A minibinder against ADP-ribosyl-(dinitrogen reductase) hydrolase

The starting design is an 86-residue minibinder that lays its second helix across the target, an ADP-ribosyl-(dinitrogen reductase) hydrolase from Pseudomonadota. All structures and changes in binding described here are computed, not measured.

Target sequence: MRMFLSPATRQKLARTDHNVTEQEIIQCFANRDRVFLTDTRPEHQTPVPTQWFVSETDYGRKLKVVFICDPASKIVDIKSAYPAAPEVERIYTKYASLLT

Starting design: MKLEEVKTLEDAEKYLKEWIEWGKREGYSDEQIFVVAEVMINKIVIKGKKGDISNFDEESKEGKKRLRRVVKRLLSDEGYPKKFLQ

In silico complex, binder last:
Amino acid sequence: MRMFLSPATRQKLARTDHNVTEQEIIQCFANRDRVFLTDTRPEHQTPVPTQWFVSETDYGRKLKVVFICDPASKIVDIKSAYPAAPEVERIYTKYASLLT
Amino acid sequence: MKLEEVKTLEDAEKYLKEWIEWGKREGYSDEQIFVVAEVMINKIVIKGKKGDISNFDEESKEGKKRLRRVVKRLLSDEGYPKKFLQ
């Protein structure tokens, strides 16, 4: 199994309102203190559930990271990452259990 | 081994080792394997919080550190972010 960024995801991350590198995403996975949440919104339903979390880069930049992990395809497919709005961080902190 | 078969922290460690070793045999980079390992640790933690892993609650902080140490030992420093050193 491997991390995967599609060409479309790479374009999205390069936009000025995202400006997120692959290394920042890896740092977010490494710095994560809470479990992932599953996106349950009806308009975002997918055959494989979309998961997300809020974490920090090594320099304190707070990002929301969105991905799909399909056991059949054996990939962690990064769908998006962008600066976490304060409300998004509050929701994540409220509902995501600590890893400990 | 399958996630459903993980009943102890020792089983969880074996499960992670099998995934990491599989990724290395398939030729994936250590960074790719690291992200996968973090996703699998998340599944183990959720299973443990449901009470499905023996002694998980007593060792929850130590359990996470133990699992991350397995990842570090099996991955090279180039593929493992250095800032997560134990």

Binder V35 and V39 rest on a nonpolar patch formed by target M3, F29, F36, C69 and V76, while binder E38 and N42 engage target R32 alongside it. One end of the interface covers target M1 and R2, and the other meets the target's tail, S97 to T100.

The first design combines Y28->T and N42->D. Binder Y28 lies against target M1 and R2, while N42 hydrogen-bonds to target R32 and the F36 backbone. In the prediction, the pair looks like an improvement. The pose shifts, T28 hydrogen-bonds to the target's M1 backbone, and D42 to target Q51. An acid may suit the neighborhood of R32, but neither substitution is tested alone. Both are carried forward.

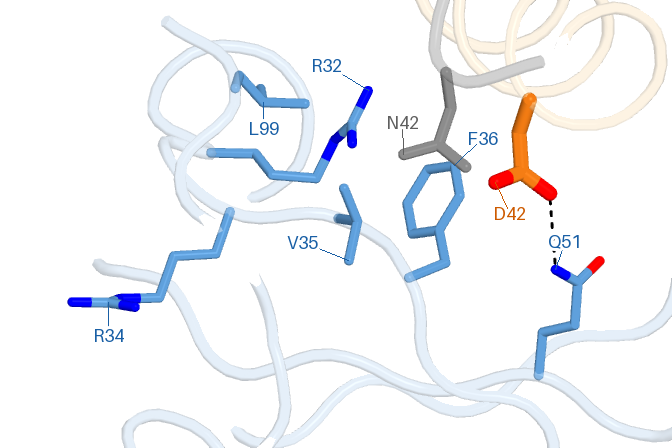
N42->D near target R32, F36 and Q51, with the old side chain gray, the new one orange and target residues blue. Each close-up shows one of several predicted models, with close polar atoms joined by dashes; some don't hold up in repeat predictions, and the text doesn't count them.

The next design makes three loop substitutions, E58->P, S76->P and F84->Y. Of the old residues only F84 reaches the target, grazing A30. Judged against the best design so far, the set confers improved predicted binding. None of the new residues holds a steady contact, though binder Y15 gains a hydrogen bond to target K74. The prolines may stiffen their loops, but the credit cannot be divided. All three are kept.

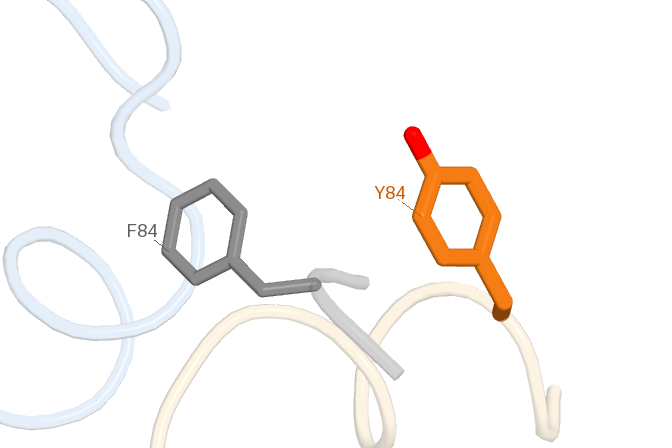
F84->Y, with the old binder laid onto the new pose and no target residue close enough to draw.

M40->R replaces a second-helix methionine that rests against target P71 and K74. Predicted affinity goes down sharply. No reliable bound arrangement emerges, perhaps because a charged group fits poorly beside the target's lysine. M40 stays.

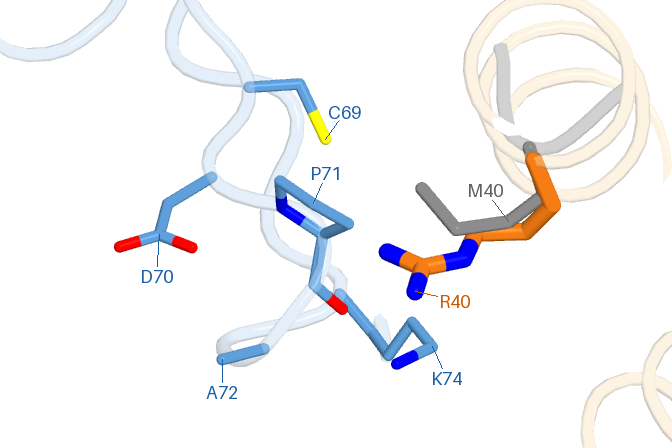
M40->R laid onto the earlier pose, near target C69, P71 and K74.

K43->L and R68->I come together. Binder K43 hydrogen-bonds to target Q51 and the C69 backbone, and R68, on the third helix, touches target L99 near the like-charged R32. The computed result is probably a large loss in affinity. L43 keeps only a contact with target P71, and I68 has no steady partner. The lost hydrogen bonds, the lost packing or both could be responsible, and neither substitution is kept.

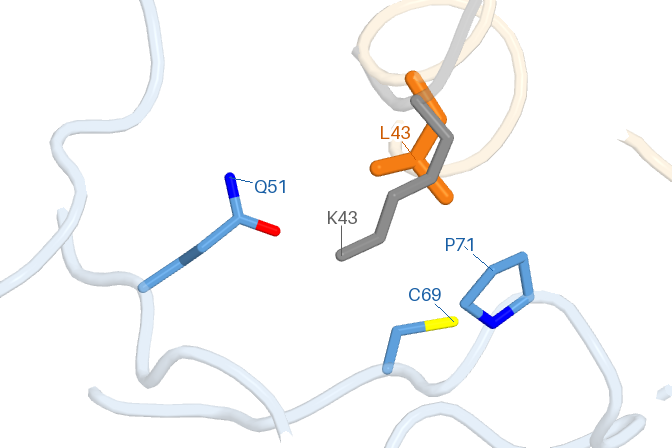
K43->L beside target Q51, C69 and P71.

F34->Y and V35->R alter neighbors on the second helix, where F34 touches target A30 and V35 meets target M3, F29 and V76. Carrying both, the binder is expected to attach far less firmly. It finds no dependable pose. Burying arginine in a nonpolar patch is a likely cost, although the tyrosine may contribute. The pair is set aside.

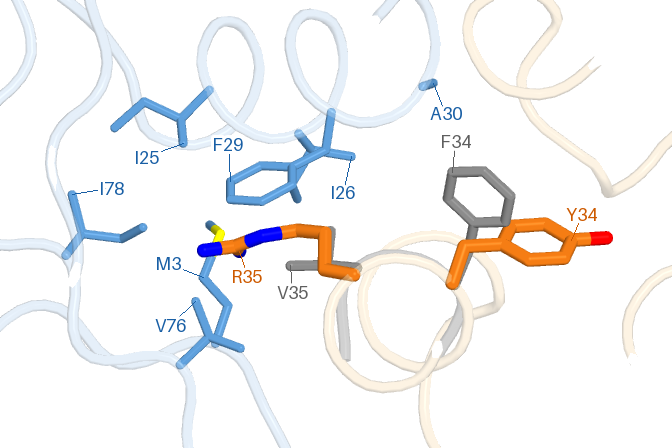
F34->Y and V35->R laid onto the earlier pose, among target M3, I26, F29, A30 and V76.

Another design joins G23->V in the first helix with Y80->F in a loop. G23 brushes target M1, and Y80 shares a backbone hydrogen bond with target A30. As modelled, this looks like a step backward. V23 packs against M1, but the pose shifts, F80 loses touch with the target, and binder Y15 leaves target K74. The new packing apparently fails to repay these losses, so the earlier residues remain.

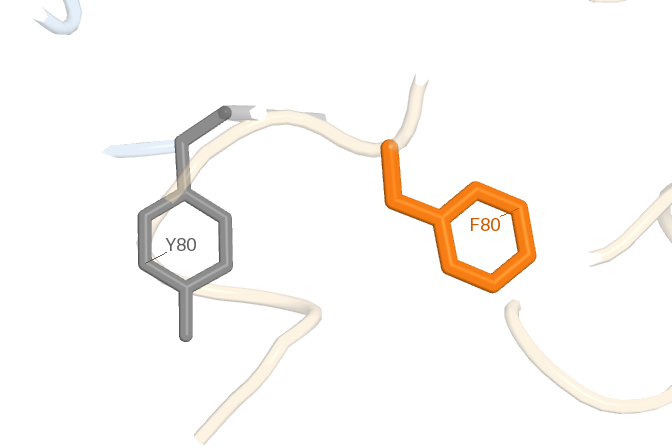
Y80->F, with the old binder laid onto the new pose and no target residue within drawing range.

W19->V is paired with V35->R. Binder W19, on the first helix, leans on target K74, and V35 occupies the nonpolar patch. Against the best design so far, the pair confers greatly diminished predicted binding. The binder sits differently, with V19 at target Y95 and R35 at target L99, and the design is dropped. Both designs containing R35 fare badly, which suggests the patch rejects the charge, though neither isolates it.

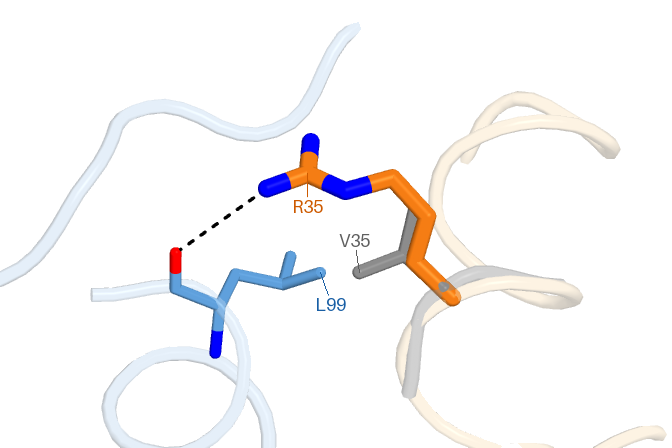
V35->R near target L99, with the old binder laid onto the new pose.

A37->L enlarges a second-helix residue that only just reaches target M1. Predicted affinity for this variant goes down. The leucine does pack against M1, so the contacts do not explain the loss. A37 is retained.

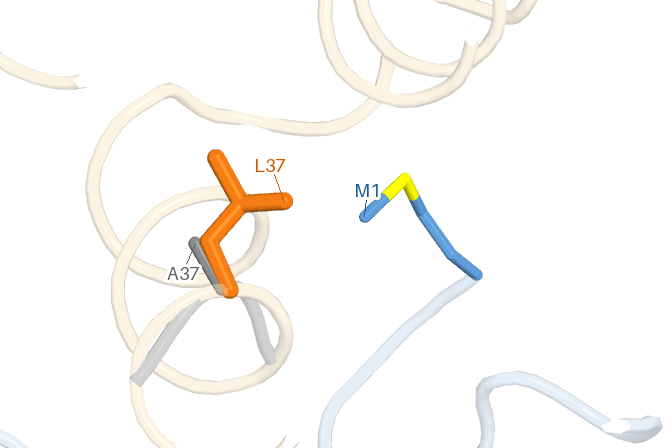
A37->L beside target M1.

G79->A adds a methyl group to a loop residue in faint contact with target A30. The prediction reads as a probable loss in affinity. A79 has no lasting contact, and in the shifted pose binder L3 and Y15 leave target P71 and K74. The loop may need a backbone shape that glycine adopts more easily, and G79 stays.

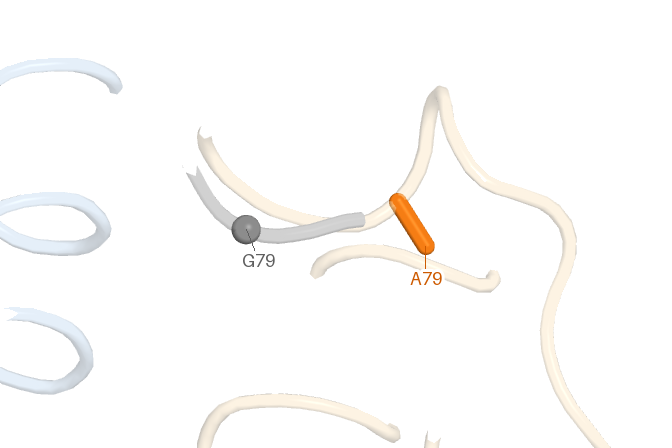
G79->A, with the old binder laid onto the new pose and no target residue near enough to show.

E31->I puts a branched, nonpolar side chain early in the second helix, where glutamate touches target I26. With it, the binder is predicted to attach much less firmly. I31 still touches I26, and the loss of packing between binder Y15 and target K74 hardly explains so large an effect. E31 is kept.

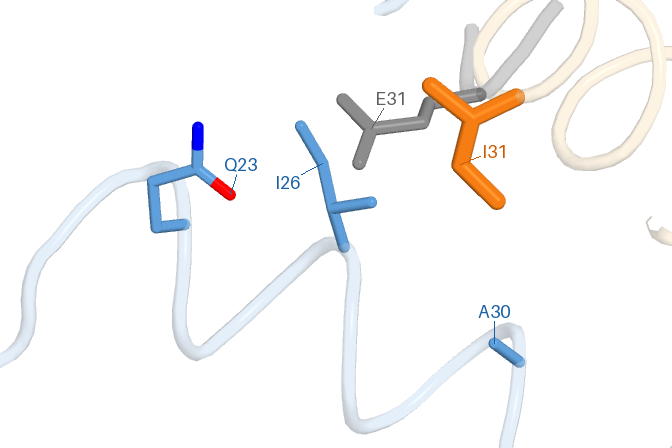
E31->I near target Q23, I26 and A30.

V39->R changes the middle of the second helix, where valine nestles among target F36, F67, C69 and V76. The modelled variant looks like a long step backward. No convincing complex forms, probably because this nonpolar hollow offers neither room for arginine nor a partner for its charge. V39 remains.

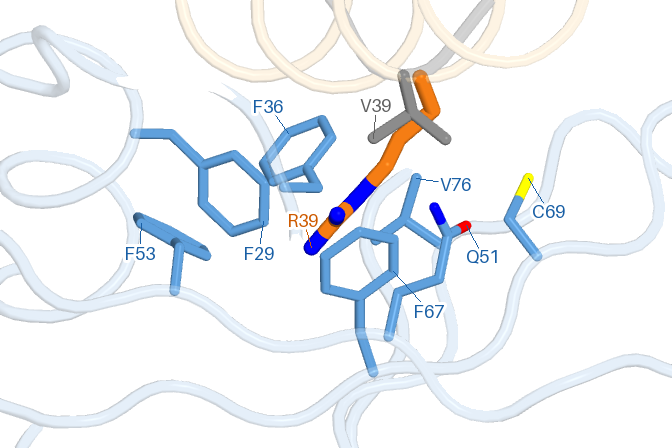
V39->R laid onto the earlier pose, among target F36, F67, C69 and V76.

R68->E reverses the charge of the binder residue that touches target L99 and lies close to target R32. Judged against the best design so far, it confers much weaker predicted binding. The binder has no trustworthy pose, although simple electrostatics would favor an acid here. Arginine may supply packing or structural support that outweighs the repulsion, and it stays.

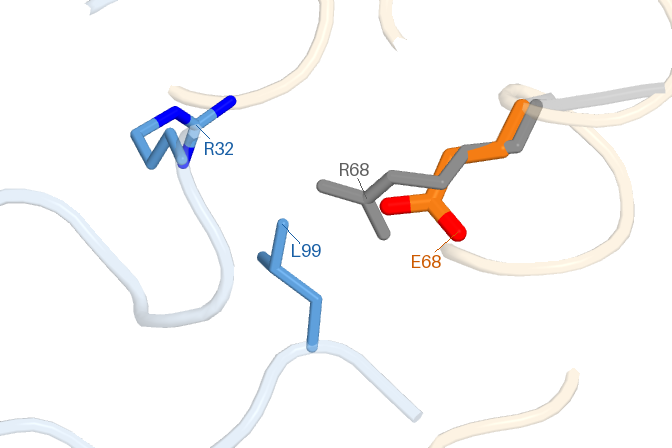
R68->E laid onto the earlier pose, near target R32 and L99.

R68->M changes the same neighbor of target R32 and L99, together with K82->N at a loop residue that skims target D58. Predicted affinity falls steeply. No well-defined pose results, and neither substitution is kept. Only glutamate is tested alone at position 68, but all three replacements are consistent with a need for arginine's combination of reach and polar tip.

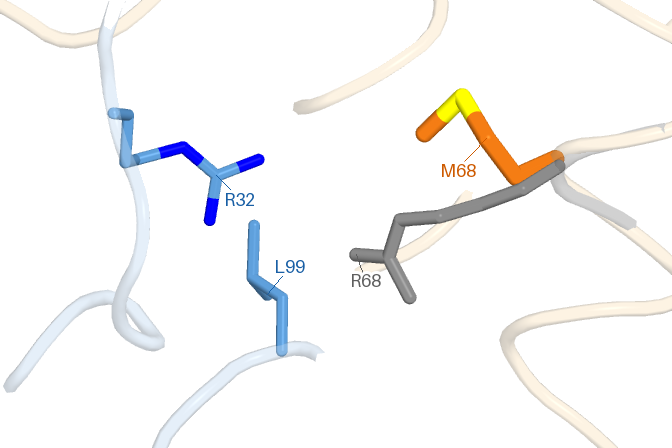
R68->M laid onto the earlier pose, beside target R32 and L99.

Y15->R and E38->D alter two polar contacts. Binder Y15 packs against and hydrogen-bonds to target K74, and E38 forms a salt bridge with target R32. The computed outcome is probably a heavy loss in affinity. The binder cannot be placed with confidence. Arginine may repel K74, the shorter aspartate may fall short of R32, or both. The pair is discarded.

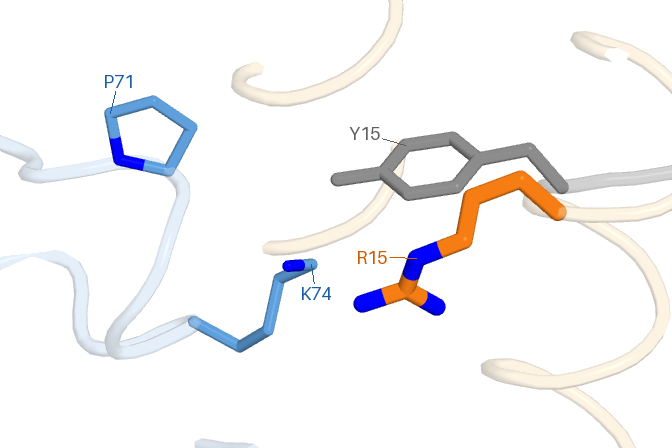
Y15->R laid onto the earlier pose, near target P71 and K74.

L3->V and Q86->H sit at opposite ends of the binder chain, where L3 touches target P71 and Q86 touches target D58. Carrying them, the binder is expected to hold on far less firmly. Neither new residue keeps a steady contact, and binder Y15 parts from target K74. These outlying contacts may help steady this pose, and the design is not carried forward.

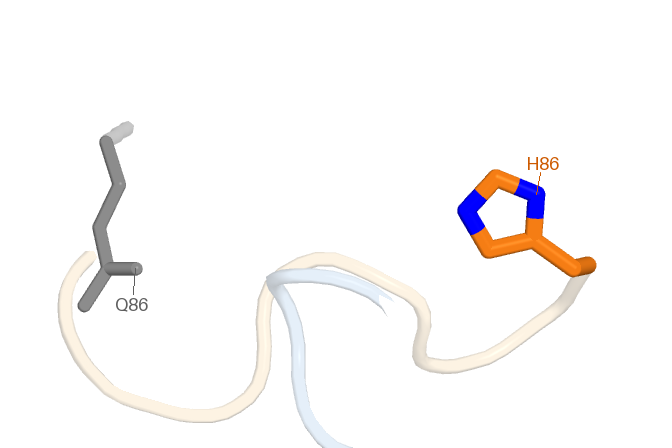
Q86->H, with the old binder laid onto the new pose and no target residue close enough to draw.

V36->L lengthens a second-helix side chain surrounded by target M1, R2, K74 and V76. In the prediction it looks like a major setback. No credible pose is found. Since both residues are nonpolar, size or shape is the likely problem, and V36 stays.

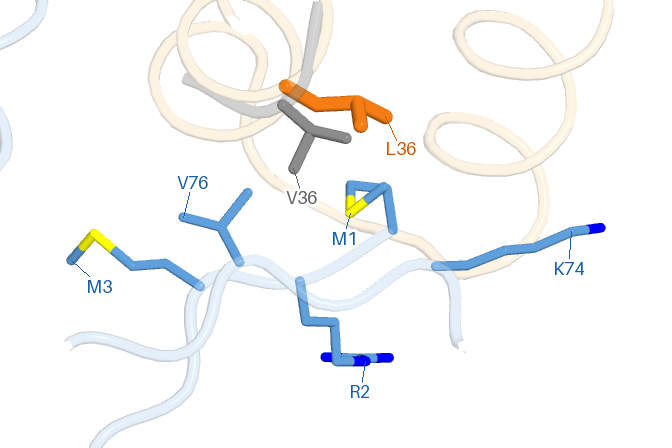
V36->L among target M1, R2, M3, K74 and V76.

K83->N replaces a loop lysine that makes a backbone hydrogen bond with target N31 and a salt bridge with target E56. Judged against the best design so far, it confers improved predicted binding. N83 merely grazes N31, but the pose shifts: binder W22, T28 and Q32 gain packing against target K74, R2 and M3, respectively, while binder L3 and Y15 lose their contacts. The benefit may come from this reseating, and the substitution is kept.

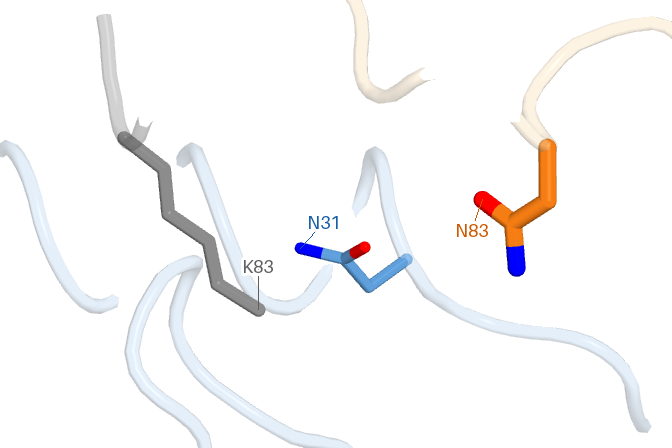
K83->N near target N31, with the old binder laid onto the new pose.

The best design overall carries Y28->T, N42->D, E58->P, S76->P, K83->N and F84->Y. Its interface is modelled with confidence, and its predicted binding is far better than that of the start.

Final design: MKLEEVKTLEDAEKYLKEWIEWGKREGTSDEQIFVVAEVMIDKIVIKGKKGDISNFDPESKEGKKRLRRVVKRLLPDEGYPKNYLQ

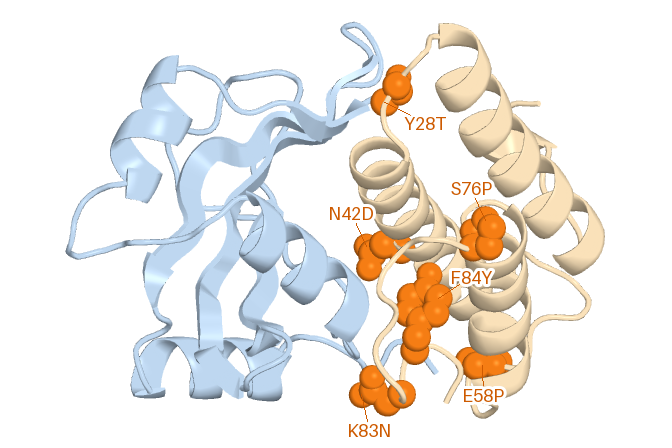
The whole final complex, with the target pale blue, the binder pale orange and side chains that differ from the start as orange spheres.

The predictions favor a binder whose second helix presents compact nonpolar side chains, V35, V36 and V39, to the target's hydrophobic patch and first few residues, flanked by F34 and M40. In the best design, the acids E38 and D42 pair with target R32, while binder V45, K49, K61 and K64 meet the target's tail. The predictions also favor keeping binder E31, A37, R68 and G79, and having asparagine at 83, even where the contacts give no clear reason. They disfavor arginine at 39, 40 and probably 35, leucine at 36 or 37, and replacing R68 simply because it lies near a like charge.